The target is 5-formyltetrahydrofolate cyclo-ligase from Sporomusaceae.

Target sequence: MEINKNAKMEMRKSILAVRRGLTREEVAAGSKRFAEHLCDWPVYKAAKNIMLYLAMPDEPHLEQVITHALAAGKTVCVPHMRETRGLMDAAIIADLNDLVVGQFNLLTPNPSTLKLLEPGELDLIVVPGVAYDKAGRRLGMGAGYYDRFLLKANKAELIGAAWAAQILATVPTDEHDRPVNYLLTEDGIFTCREGTM

Starting minibinder: MSERELYETFREMMRFFLPDFSEEEIREAYEEIIREVREYLRSTGGSEKDDNKEIVKMFMLVIMAADDEDEERRRRR

The two are predicted to dock like this:
């Protein structure tokens, strides 16, 4: 019992310790390659309704993808966290300037103009993660937000976004988790393989 | 953002995602996490004046990861 609170503290420390020492310049350069691979990908080109995450400092940044998708006439959604922990919506944006400072002093879709897309309407979801394996198993970084959301988005193709160094030999997952179909790294796009990975 | 505003932002996140932490535990966690977040951001080649927006994003990363790991642990028991 006393281990539960210490375990939480150790868990957050382990996330920080897994951090790669990428510089801001390396993140920017890798994010550019990331966007080039994604925007050239036929599945992305064909997708009409796409969900893109708002990147943490150490994640591949997607602003270039967001701009490209909007210019191509796609419906672009970003996460909008609900009042209930662990629940989020796909919020439609028309411009990166539609984001405002909101809860927790983070950028969020503007609540006064909030417009939502039903998760089942999404064609493609770019899924963030701390780690992936080649079978598409994902170690996440949120209170189950994507795990719950993806159950409702059953039409969409799923592409996991991570740096190449975050692709591990194996990632432990719950039997209820939905693996991604593809992996996107700065090195390209790879189809996830079952059984032999 | 001031140190106090950073702390209050962190506390708000903790109460939302990890509501079983006491106020004392939140303060202790903040002191450890802010030091580690600043060290991390500095190690990535940034200036010593880290953008408070990046610090707040790192708070979210750490807290949500801790919440997710706690949920996974409970499921496996």
């Amino acid at each position: 019992m006393e281990i539960n609170k210490n375990a939480k503290m150790e868990m957050r420390k382990s996330i920080l310790a897994v951090r790669r020492g990428l510089t801001r310049e390396e993140v920017a350069a890798g994010s550019k390659r990331f966007a080039e691979h994604l925007c050239d990908w036929p599945v992305y080109k064909a997708a009409k309704n796409i969900m893109l995450y708002l990147a943490m400092p150490d994640e591949p940044h997607l602003e270039q993808v967001i701009t490209h998708a909007l210019a191509a006439g796609k419906t672009v959604c970003v996460p909008h966290m609900r009042e209930t922990r662990g629940l989020m919506d796909a919020a439609i944006i028309a411009d990166l300037n539609d984001l405002v400072v909101g809860q927790f002093n983070l950028l969020t879709p503007n609540p006064s103009t909030l417009k939502l897309l039903e998760p089942g309407e999404l064609d493609l979801i770019v899924v963030p993660g701390v780690a992936y394996d080649k079978a598409g198993r994902r170690l996440g970084m949120g209170a189950g937000y994507y795990d719950r959301f993806l159950l409702k988005a059953n039409k969409a193709e799923l592409i996991g976004a991570a740096w190449a160094a975050q692709i591990l030999a194996t990632v432990p997952t719950d039997e209820h988790d939905r693996p991604v179909n593809y992996l996107l790294t700065e090195d390209g796009i790879f189809t996830c393989r079952e059984g032999t990975m | 953002m001031s140190e106090r505003e950073l702390y209050e932002t962190f506390r708000e996140m903790m109460r939302f995602f990890l509501p079983d932490f006491s106020e004392e535990e939140i303060r202790e966690a903040y002191e450890e996490i802010i030091r580690e977040v600043r060290e991390y951001l500095r190690s990535t080649g940034g200036s010593e004046k880290d953008d408070n927006k990046e610090i707040v994003k790192m708070f979210m990363l750490v807290i949500m990861a801790a919440d997710d790991e706690d949920e996974e642990r409970r499921r496996r028991r």

All structures and outcomes here come from comparing computed predictions, not from measurements.

Round 1 engineers G46->A, V56->R and A65->L into the starting binder, the initial reference, and predicted binding loosens sharply. Beforehand, binder V56 rests on target L106 and binder A65 on target I15; afterwards, the binder cannot be placed reliably. Larger side chains may crowd these hydrophobic contacts, but no one substitution can be blamed.

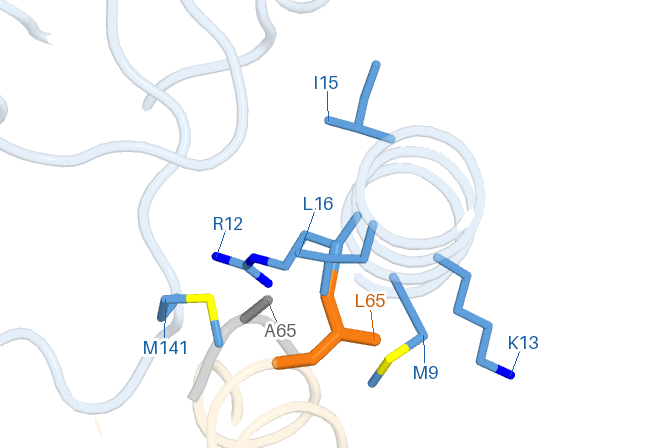
A65->L near target I15, L16 and M141, with the old side chain gray, the new one orange and target residues blue. In every panel, a dashed line is a polar contact in that particular model; a bond that most other predictions lack is treated as absent in the text.

In round 2, L61->Y makes the binder no better or worse at holding the target, according to the prediction. The tyrosine, in helix 3, keeps leucine's contact with target M141 and adds target S14, V18 and M56. However, the pose shifts and salt bridges to target K5 and K13 disappear, which may cancel the gain.

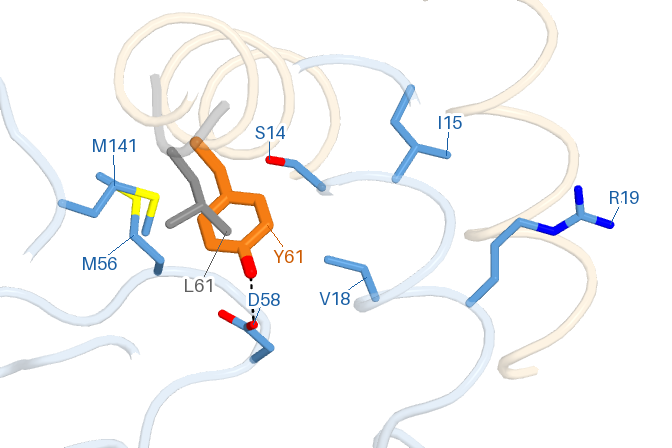
L61->Y with target S14, V18, M56 and M141.

After G46->Y in round 3, the predicted affinity is higher. The loop glycine only grazes target R24, whereas tyrosine lies against both R24 and P57 of the target. An aromatic ring suits arginine and proline surfaces, which probably outweighs the contacts lost elsewhere with target M56 and M11. This design becomes the reference.

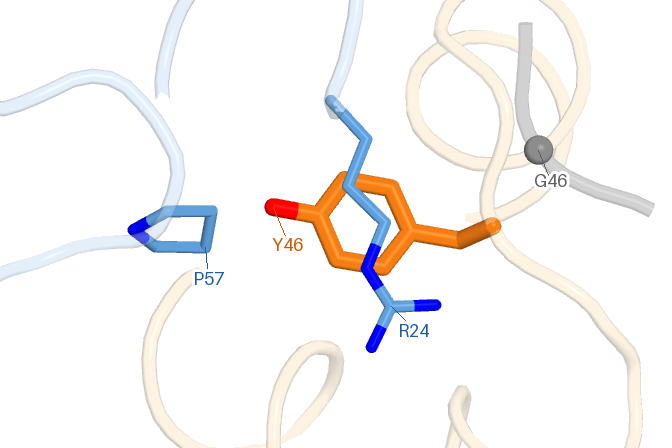
G46->Y beside target R24 and P57.

Round 4 combines D50->E, E54->P and D70->E, a change that hurts predicted binding. Binder position 50 keeps its salt bridge to target R24 and position 70 reaches target A7, but position 54 nearly loses target P57. Proline may also disturb helix 3, since it lacks a backbone hydrogen bond donor, though its effect is not isolated.

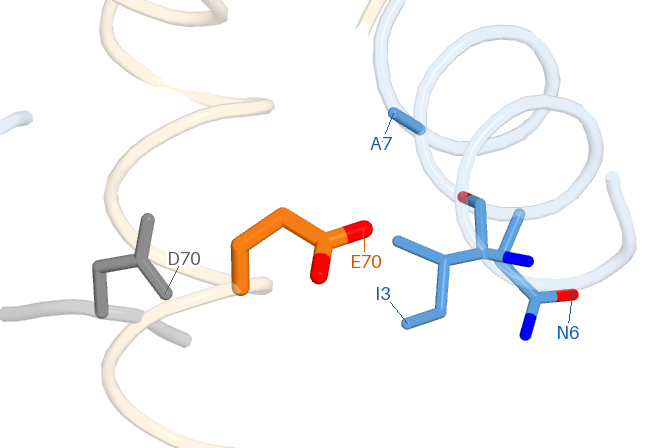
D70->E near target I3, N6 and A7, with the old binder laid onto the new pose.

The round 5 variant, D20->E, is predicted to bind about as well as the reference. Neither acid makes a lasting target contact from this loop position, so the extra length apparently has nothing to act on.

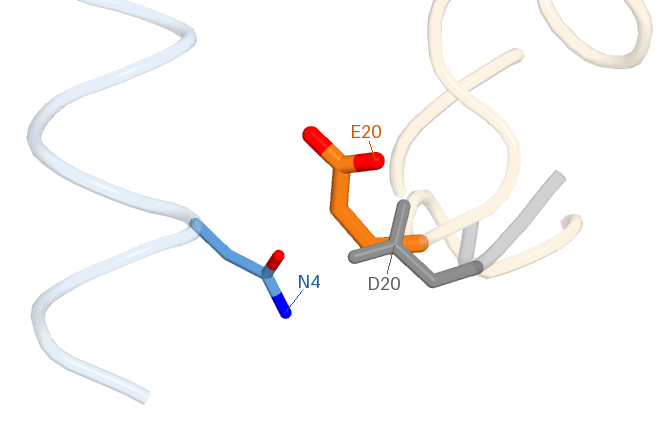
D20->E with target N4.

Introduced into the reference in round 6, F16->M, I33->V and Y40->F greatly loosen predicted binding. In the reference, binder F16 sits against target E83, R85 and F104, binder I33 meets target R12, and binder Y40 brushes target R19 and D58. The variant yields no trustworthy pose, and this round alone cannot say which substitution matters.

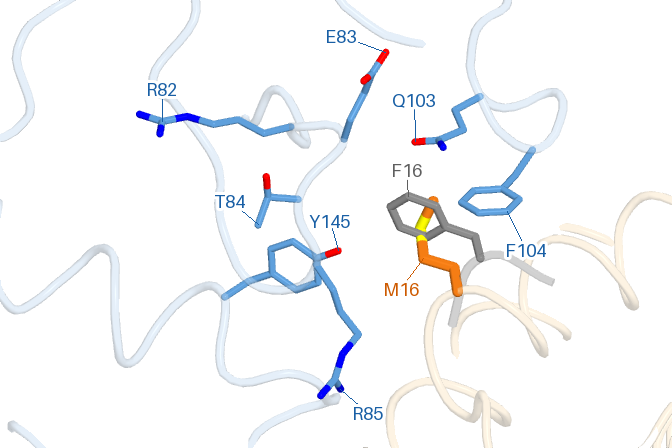
F16->M among target E83, R85 and F104.

Round 7 brings N52->Q, E54->M and K57->Y, which leave the modelled hold on the target about the same. Binder Q52 gains target L107, binder M54 gives up target P57, and binder Y57 trades that proline for a hydrogen bond to target R20. The pose is different, so these contacts describe another arrangement altogether. The reference stays.

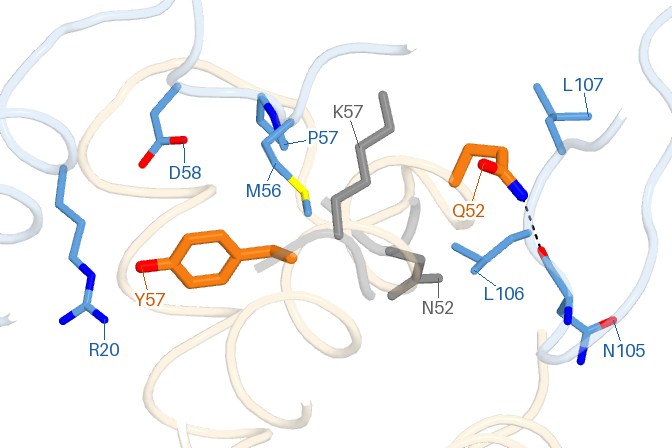
K57->Y and N52->Q with target R20, P57 and L107.

After K57->Y alone in round 8, the predicted affinity is much lower. Tyrosine touches target M56 and L106 as well as P57, yet binder D50 loses its salt bridge to target R24, and binder M58 and L61 lose target P57 and M56, respectively. The ring seems to gain contacts at its neighbours' expense, a cost that the different pose in round 7 may have avoided.

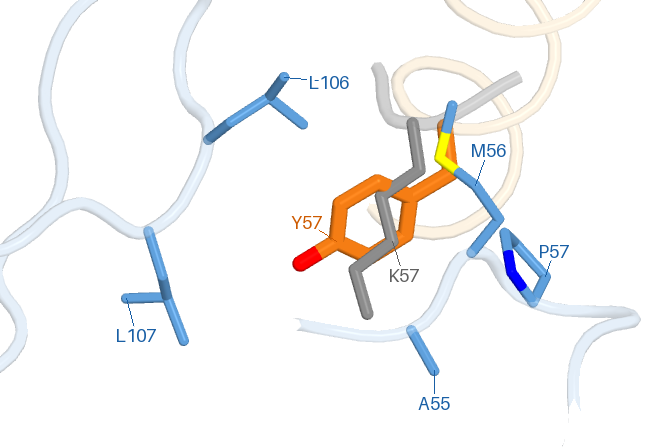
K57->Y with target M56, P57 and L106.

The M1->D change in round 9 hurts predicted binding. The binder's first residue normally leans on target N105; aspartate finds no stable partner, and the pose shifts. A short, charged side chain presumably cannot cover the surface that methionine reaches.

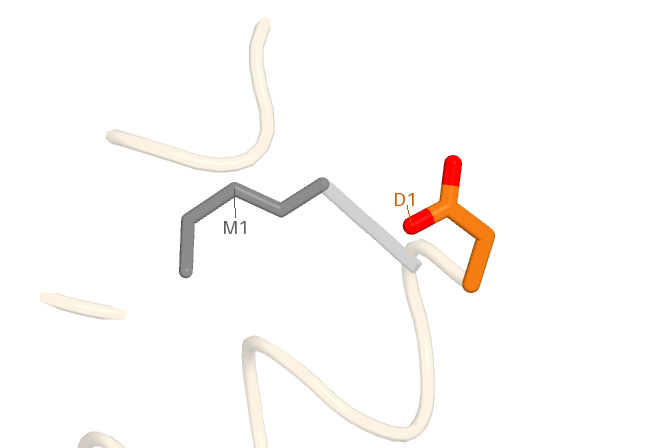
M1->D with the old binder laid onto the new pose and no target residue close enough to draw.

In round 10, the M58->L variant is expected to be about as effective a binder as the reference. Leucine retains the helix 3 contact with target P57 and adds target V18. Either hydrophobic side chain seems adequate, and methionine stays.

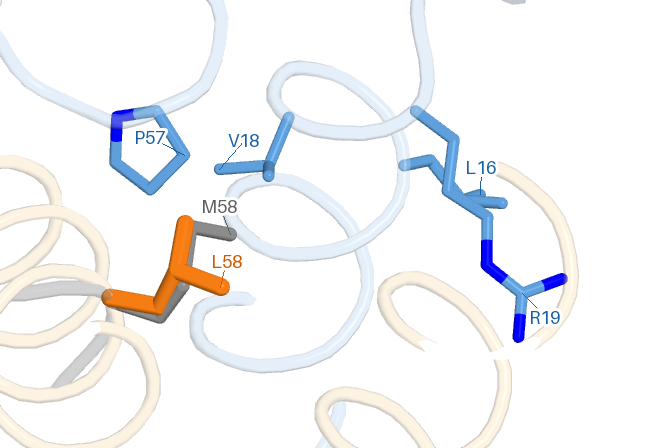
M58->L with target V18 and P57.

Engineered alone into the reference in round 11, F16->M drastically loosens predicted binding. With the helix 1 ring gone from target E83, R85 and F104, no dependable pose emerges. Flexible methionine probably cannot replace a flat aromatic face against arginine and phenylalanine. This substitution would be enough to account for round 6.

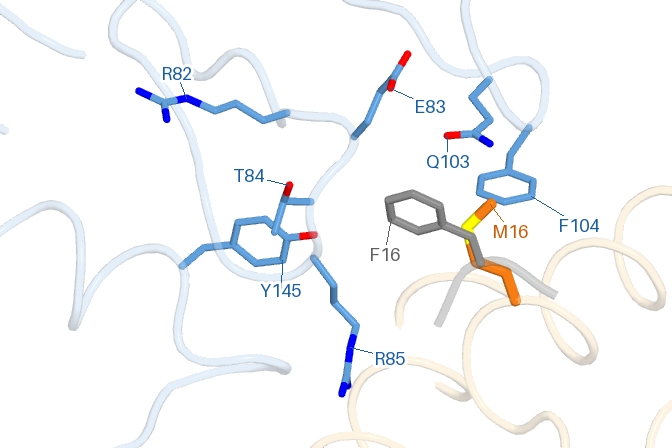
F16->M with target E83, R85, F104 and Y145.

According to the prediction for round 12, I33->V leaves the binder roughly as good at holding the target. The shorter side chain in helix 2 loses its contact with target R12, which therefore looks dispensable. The reference keeps isoleucine.

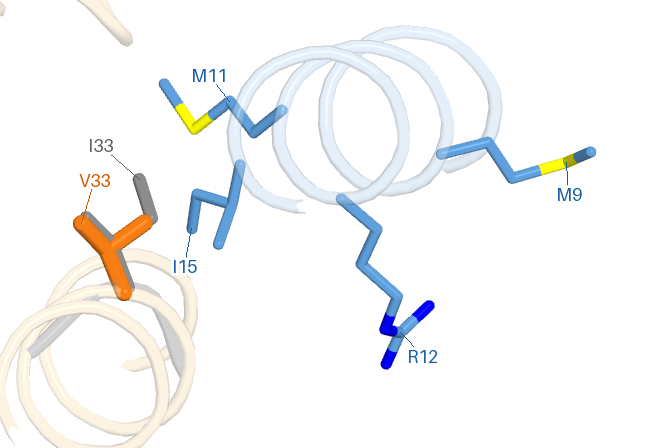
I33->V near target M11, R12 and I15.

After R35->K, V56->W and R75->A in round 13, the computed affinity is far lower. In the reference, binder R35 has no consistent partner, binder V56 fits against target N105 and L106, and binder R75 forms salt bridges with target D147 and D177. The variant has no reliable placement. Crowding by tryptophan would echo round 1, but the removed charge could also matter.

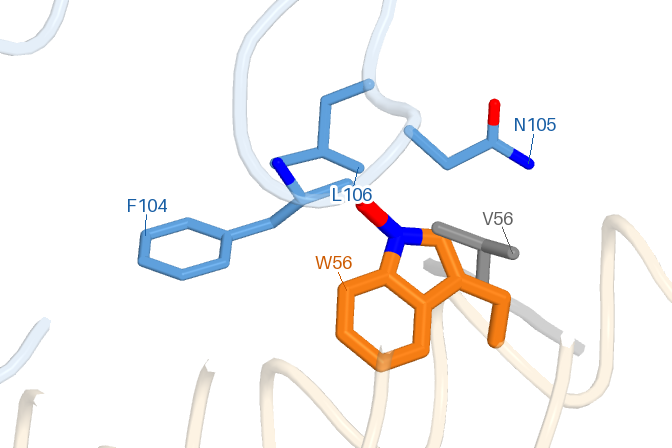
V56->W with target F104, N105 and L106.

The T9->A change in round 14 is predicted to hurt binding. This helix 1 threonine touches target F104 and hydrogen bonds to target N105, while alanine only skims both in a shifted pose. Losing the hydroxyl and some bulk is the likely cost.

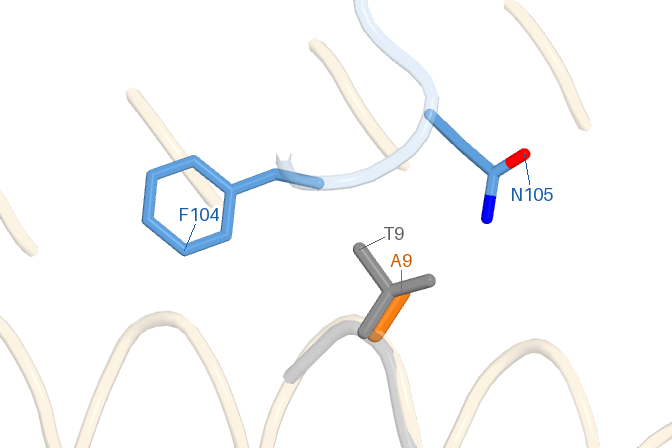
T9->A beside target F104 and N105.

The round 15 variant, carrying F16->L, E54->Q and A65->L, is a much weaker binder in the prediction. The original residues contact the target's E83/R85/F104 patch, P57 and I15, respectively, and the new complex is too uncertain to read. Ring loss at binder position 16 fits round 11, although A65->L also featured in round 1 and may contribute.

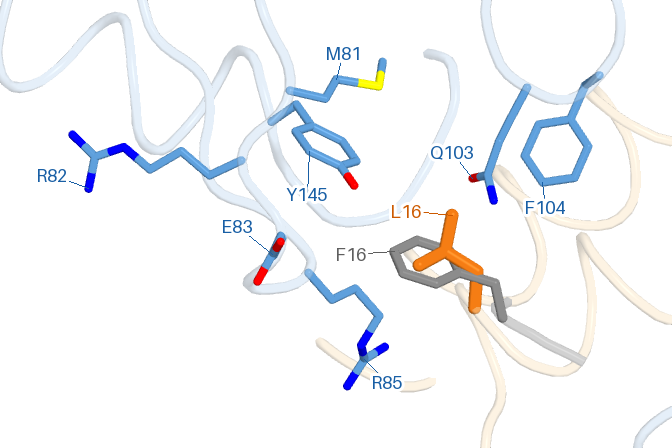
F16->L among target E83, R85 and F104.

Built into the reference in round 16, T44->M, K53->Q and D70->E tighten predicted binding. Binder position 44 keeps its backbone hydrogen bond to target R24 while moving its side-chain contacts from target L22 and T23 to P57 and D58. Binder Q53, replacing a lysine with no regular partner, touches target L107 and hydrogen bonds to the backbone of target N105 and L107. Binder E70 only brushes target I3, N6 and A7. The first two look more influential, but none is tested alone. All three enter the reference.

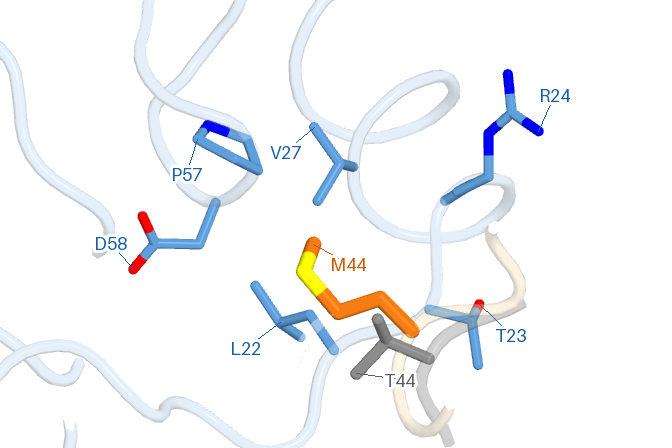
T44->M with target L22, T23, R24, P57 and D58.

In round 17, V56->L makes the binder no better or worse at holding the target in the model. Leucine keeps target L106 and adds target N105, without evident benefit. A modestly larger aliphatic residue thus seems tolerated, but valine stays.

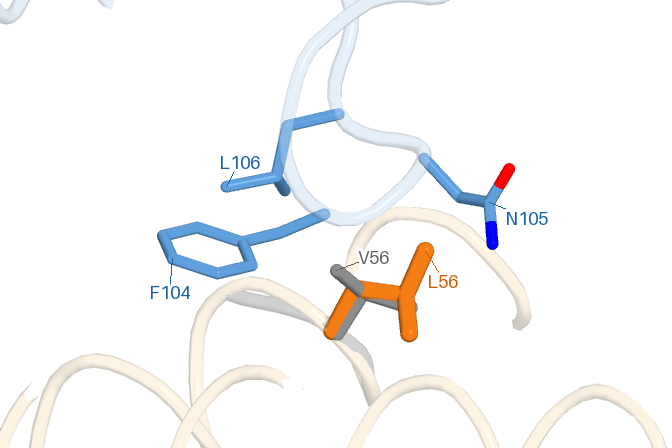
V56->L beside target F104, N105 and L106.

The best design overall is the round 16 reference, which carries T44->M, G46->Y, K53->Q and D70->E and is predicted to bind far better than the start.

Final sequence: MSERELYETFREMMRFFLPDFSEEEIREAYEEIIREVREYLRSMGYSEKDDNQEIVKMFMLVIMAADDEEEERRRRR

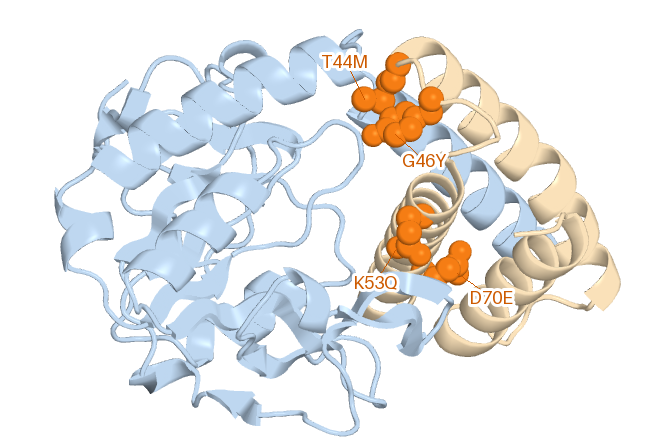
The whole final complex, with the target pale blue, the binder pale orange and side chains that differ from the start as orange spheres.

For this target, the predictions favor a binder that surrounds target F104 and its neighbours. That means an aromatic ring at binder position 16, which also meets target R85, a small hydrogen bonding residue such as threonine at 9, and methionine rather than aspartate at 1. Around target R24 and P57, they favor tyrosine at binder position 46, the only substitution that helps on its own. Methionine at 44 and glutamine at 53, whose amide reaches the target backbone, are favored as part of a set with glutamate at 70. Along helix 3, valine or leucine suits position 56, methionine or leucine suits 58, and leucine or tyrosine suits 61.

The predictions argue against removing the binder's F16 ring or placing tyrosine alone at 57. Arginine or tryptophan at 56, leucine at 65 and proline at 54 are also suspect, though they appear only in combinations. Extra contacts at one residue do not reliably improve predicted binding, so each substitution has to be judged by what happens to the rest of the interface.